# Point mutants of a minibinder against a Chromobacterium chemotaxis protein

The target was a chemotaxis protein from Chromobacterium.

Target sequence: MDLEQELANHAELKQCLKEALSRQSGLDAEVVSRDDRCELGQWLHSHAKGAHGGLGILQTCISRHAMLHREAGQIARLINQRRFQEAARALDDDALDVAISAAASSIHLLRQAIDEDKPAST

Starting binder sequence: PSLKEQYAEILKGMSEKQVHAYIDKVMAGDKEAAKIALEQFYAIAYDLGEEDPLRKALIKKLGVIDAQ

All structures and outcomes below are computed predictions of the interface, and none was measured in a laboratory.

## 1. Y46F

Y46F, in binder helix 3, ranked lower than the starting design, which served as the template (the best design so far). Y46 had rested against target M67, E71, A95 and A99, hydrogen bonding to the backbones of both alanines and, through its own backbone, to target R70. The mutant could not be placed reliably. Phenylalanine retains the ring but lacks the hydroxyl, so lost side-chain hydrogen bonding was a likely cause.

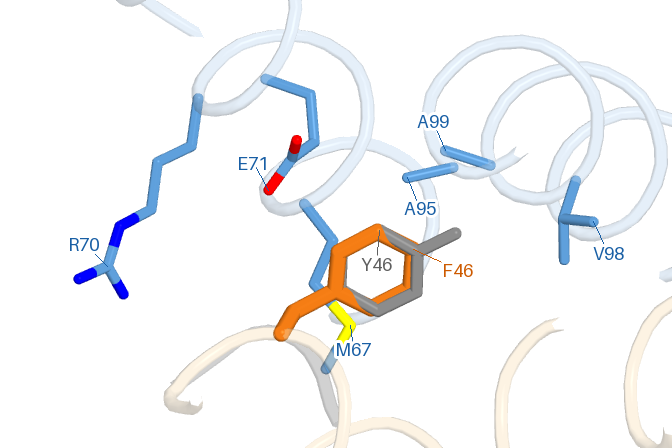
Y46F is shown with the old side chain in gray, the new one in orange, and target M67, R70, E71, A95, V98 and A99 in blue. Throughout, dashed lines are the polar contacts of just the one model drawn; only those that persist from model to model count as bonds in the text.

## 2. D47Y

Predicted affinity decreased sharply with D47Y, also in helix 3. In the template, D47 formed a salt bridge with target R70, whereas the mutant had no dependable binding pose. A bulky, neutral tyrosine was probably a poor substitute for a carboxylate beside the positively charged arginine.

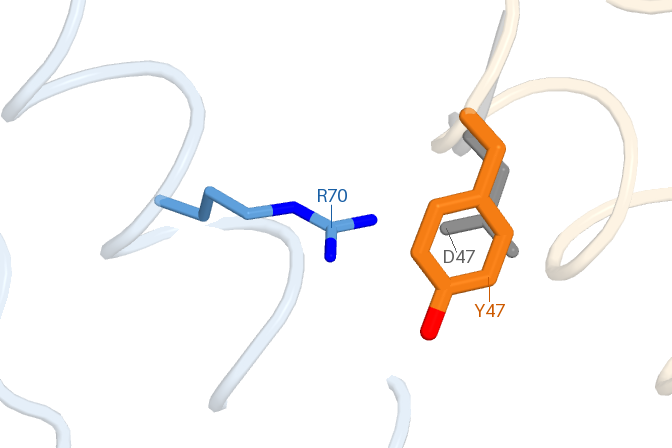
D47Y is overlaid on the template pose beside target R70.

## 3. L38A

The helix 3 mutation L38A was computed to be strongly unfavorable. L38 had only grazed target R64, and the mutant's placement was uncertain, so the contacts did not explain so large an effect. The leucine may have supported the binder's own fold or positioned neighboring side chains.

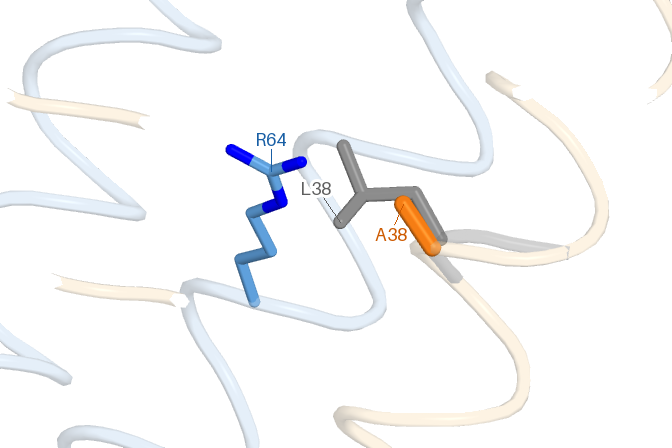
L38A is superimposed on the template pose with target R64.

## 4. E39R

E39R reversed a charge in helix 3 and ranked far lower than the template. E39 had lain against target T60 and formed a salt bridge with target R64. No reliable complex was obtained for the mutant, plausibly because attraction to R64 had turned into repulsion.

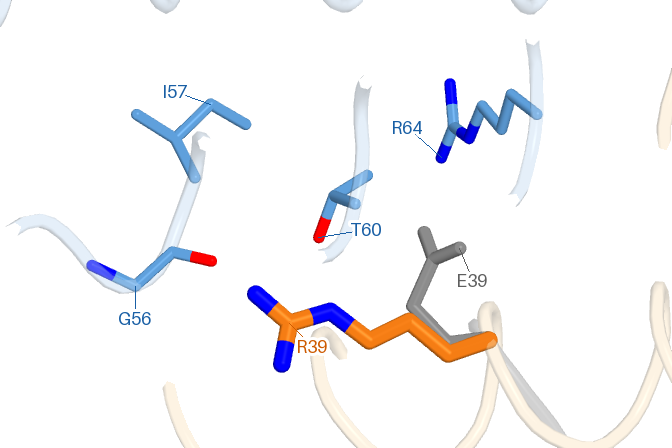
E39R is laid over the template pose near target G56, I57, T60 and R64.

## 5. Y42W

The predicted effect of Y42W, in helix 3, was strongly negative. The tyrosine had nestled among target R64, M67 and A102, but the mutant's position on the target was unresolved. Although tryptophan is also aromatic, its fused rings may have had the wrong shape for this site.

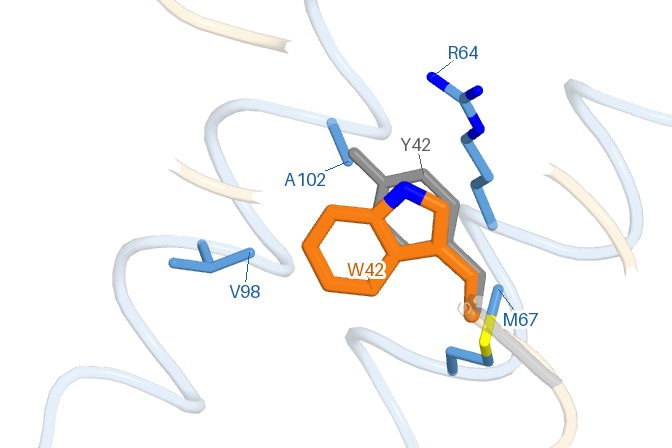
Y42W is set on the template pose among target R64, M67, V98 and A102.

## 6. E39H

With E39H in helix 3, predicted affinity was much lower. The mutant could not be positioned with confidence. Histidine is mostly uncharged at neutral pH and could not reproduce the glutamate's salt bridge to target R64. Together with E39R, this suggested that losing the negative charge was costly even without reversing it.

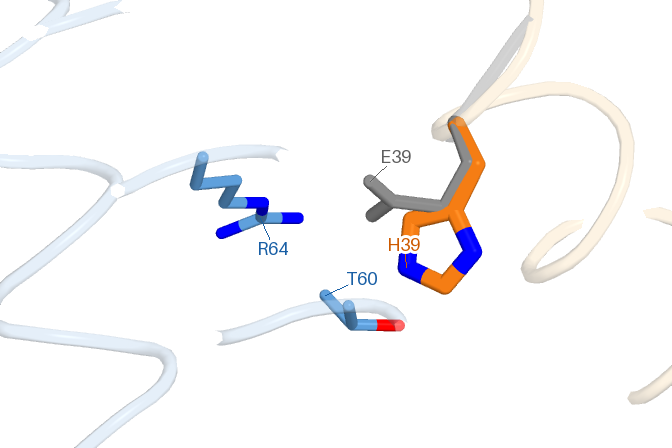
E39H is overlaid on the template pose next to target T60 and R64.

## 7. L38E

L38E placed an acid in helix 3 and ranked far lower, leaving the starting design as the template. Glutamate might in principle have paired with target R64, which the leucine only brushed, but no trustworthy pose emerged. As with L38A, loss of hydrophobic bulk within the binder was a possible explanation.

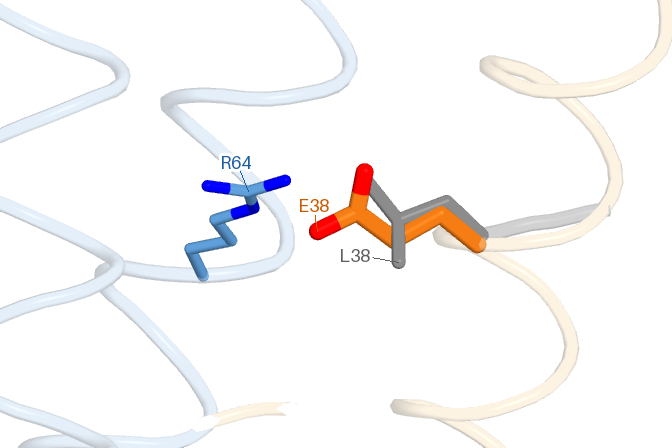
L38E is superimposed on the template pose alongside target R64.

## 8. G63K

Predicted affinity increased with G63K, in helix 4, and this mutant became the template. Glycine, having no side chain, had made only marginal contact with target V98. The lysine lay along target D94 and V98 and formed a salt bridge with D94. Its hydrocarbon stem and charged tip appeared to suit a surface where a hydrophobic residue adjoins an acid.

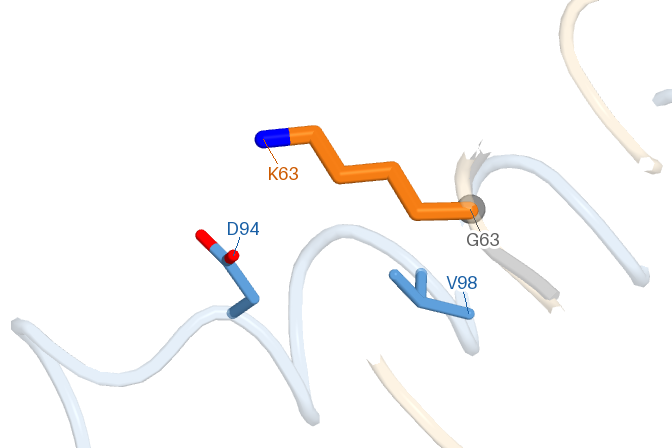
G63K is shown with target D94 and V98.

## 9. Y46F

Repeated on the G63K template, Y46F again had a negative predicted effect. This time the contacts could be compared directly. F46 remained against target M67, E71, A95 and A99, but the hydrogen bonds to the A95 and A99 backbones were gone. This supported the inference that the tyrosine hydroxyl contributed something beyond the packing of the ring.

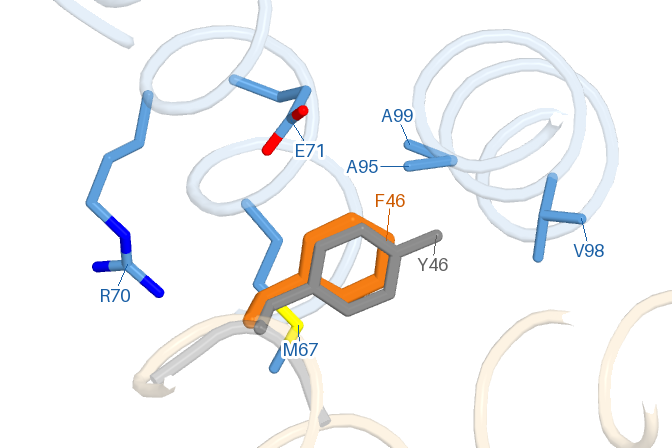
Y46F appears among target M67, R70, E71, A95, V98 and A99.

## 10. E50R

E50R, in the loop between helices 3 and 4, ranked lower and was not retained. E50 had been in slight contact with target R89 and A90. The mutant adopted a different pose, in which R50 had no consistent partner on the target. Because the binder had moved, the decrease could not be assigned to any particular contact.

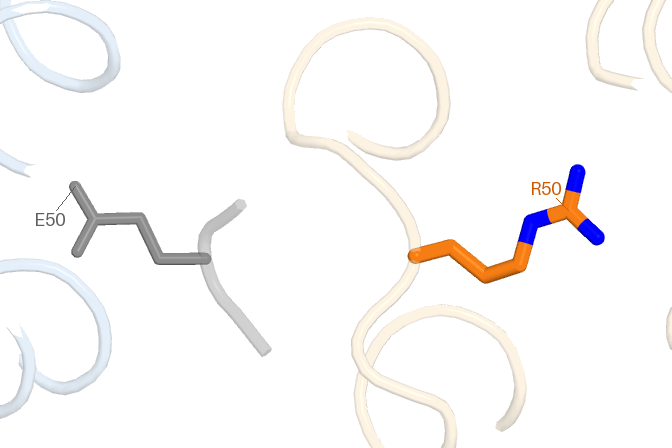
E50R is shown with the old binder laid onto the new pose and no target residue near enough to be drawn.

## 11. Y42L

Y42L, in helix 3, produced a large decrease in predicted affinity. Whereas Y42 had fitted against target R64, M67 and A102, the mutant gave no well-defined complex. Since both the smaller leucine and the larger tryptophan ranked far lower, this site seemed to depend on the particular size and chemistry of tyrosine.

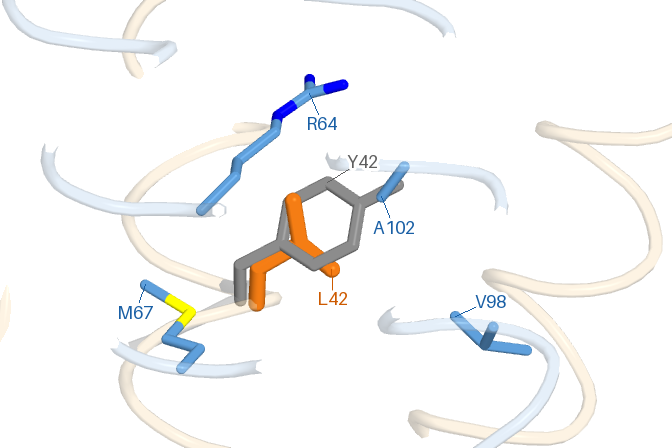
Y42L is drawn with target R64, M67, V98 and A102.

## 12. I59F

The helix 4 mutant I59F ranked far lower than the template. F59 met the same target residues as I59, namely D94, A95 and V98, but contacts shifted elsewhere. Binder Y42 exchanged target M67 for V98, binder Y46 lost its packing against target A99, and the salt bridge of binder R55 moved from target E71 to D93. The larger ring probably acted as a wedge that disturbed the surrounding fit.

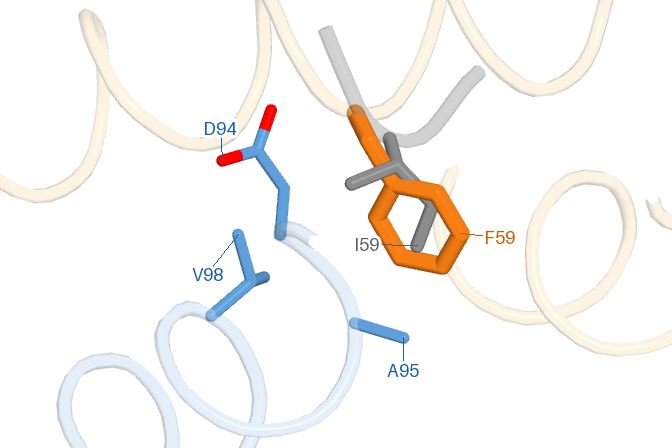
I59F is shown against target D94, A95 and V98.

## 13. R55P

R55P, in helix 4, was computed to be highly unfavorable. R55 had formed a salt bridge with target E71, and the mutant lacked a reliable pose. Proline removes the positive charge and can also distort a helix, since it has no backbone amide hydrogen. This mutant could not distinguish between those explanations.

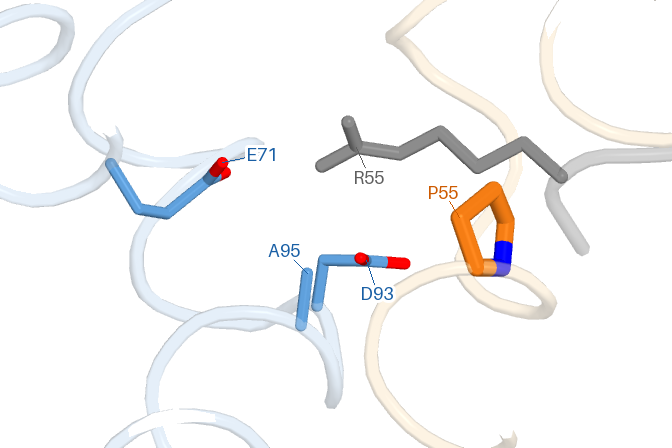
R55P is overlaid on the template pose near target E71, D93 and A95.

## 14. D66Q

D66Q, near the end of helix 4, ranked higher and joined G63K in the template. D66 had sat against target S101 and hydrogen bonded to S101 and S105. Q66 instead leaned on target V98 and hydrogen bonded to its backbone. Glutamine reaches farther than aspartate and can donate a hydrogen bond to a backbone carbonyl, which may have outweighed the loss of the serine contacts.

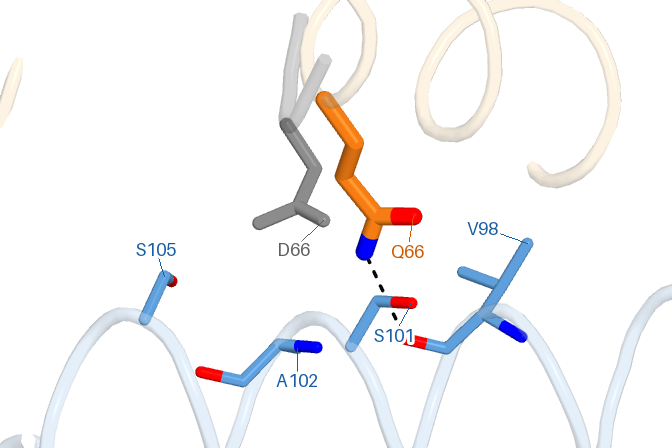
D66Q appears with target V98, S101, A102 and S105.

## 15. E50R

On the template carrying G63K and D66Q, the predicted effect of E50R was positive, and the mutation was carried forward. The loop glutamate had scarcely reached target A90. The arginine rested against A90, formed a salt bridge with target E71 and hydrogen bonded to target Q74, so its length and positive charge probably both helped.

The same mutation had ranked lower in mutant 10, whose template differed only in lacking D66Q. Its effect therefore depended on the background, perhaps because Q66 helped to hold a pose in which R50 could reach these partners.

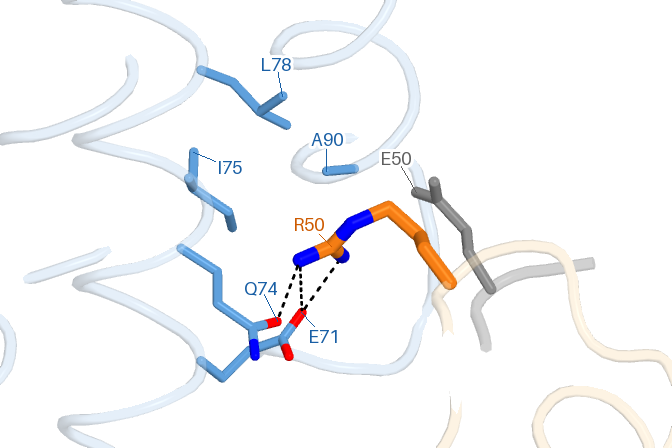
E50R is shown with target E71, Q74, I75, L78 and A90.

## 16. E39Q

Predicted affinity was far lower when E39Q was introduced into helix 3 of the updated template. Q39 hydrogen bonded to target T60, but the earlier packing against T60 and the salt bridge to target R64 were lost. Binder Q66 also shifted its packing from target V98 to A102. Glutamine closely matches glutamate in size, so this result, like E39R and E39H, pointed to a need for negative charge.

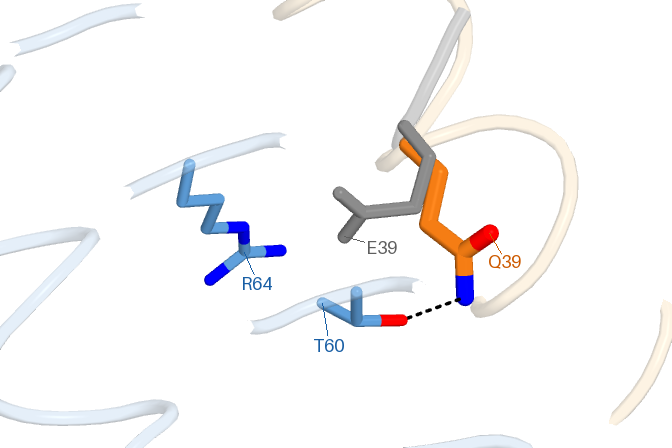
E39Q is drawn beside target T60 and R64.

## 17. L38G

L38G, in helix 3, had a strongly negative predicted effect, and the template was kept. The leucine's glancing contact with target R64 disappeared, and binder Q66 again moved its packing from target V98 to A102. These small changes did not readily account for the outcome. Glycine tends to destabilize helices, but helix-compatible alanine and glutamate also ranked far lower, making loss of the leucine side chain the likelier common cause.

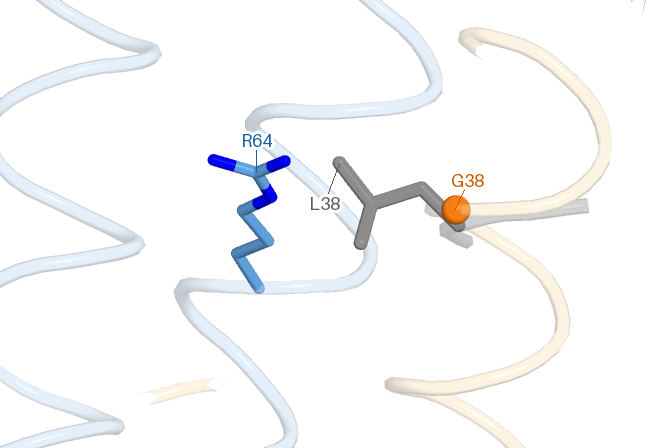
L38G is shown near target R64.

## Final design

The best design overall was mutant 15, which combined E50R, G63K and D66Q. It ranked far higher than the starting design, and its interface was predicted with confidence.

Final binder sequence: PSLKEQYAEILKGMSEKQVHAYIDKVMAGDKEAAKIALEQFYAIAYDLGREDPLRKALIKKLKVIQAQ

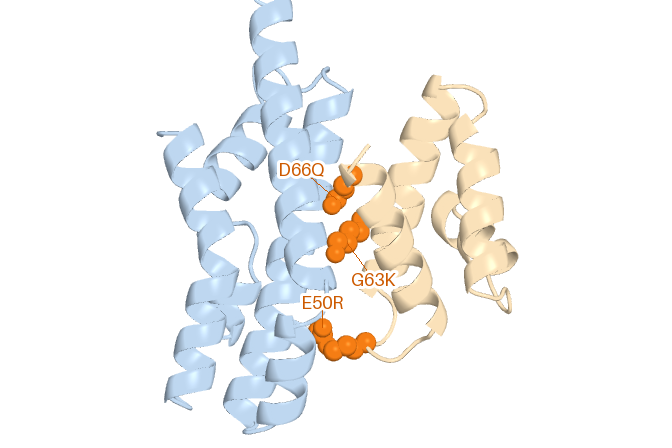
The whole final complex is shown with the target in pale blue, the binder in pale orange, and the side chains changed by E50R, G63K and D66Q as orange spheres.

## What the predictions favored for this target

At the center of the interface, the predictions favored closely fitting aromatic and aliphatic side chains. Binder Y42 covered target R64, M67 and A102, while binder Y46 combined ring packing with hydrogen bonds to the target backbone at A95 and A99. At binder position 59, isoleucine suited target D94, A95 and V98 much better than phenylalanine did.

Around this center, they favored complementary charges. The binder's acids E39 and D47 faced target R64 and R70, its arginines R50 and R55 paired with target E71, and its K63 paired with target D94. Glutamine at binder position 66 reached the backbone of target V98, and R50 was computed to be favorable only when that glutamine was present.

The changes to avoid, by these predictions, were replacing the acids at binder positions 39 and 47, resizing Y42, removing the Y46 hydroxyl, enlarging I59 and placing proline at position 55. Binder L38 was also best retained: despite its minimal contact with the target, every replacement tried ranked far lower.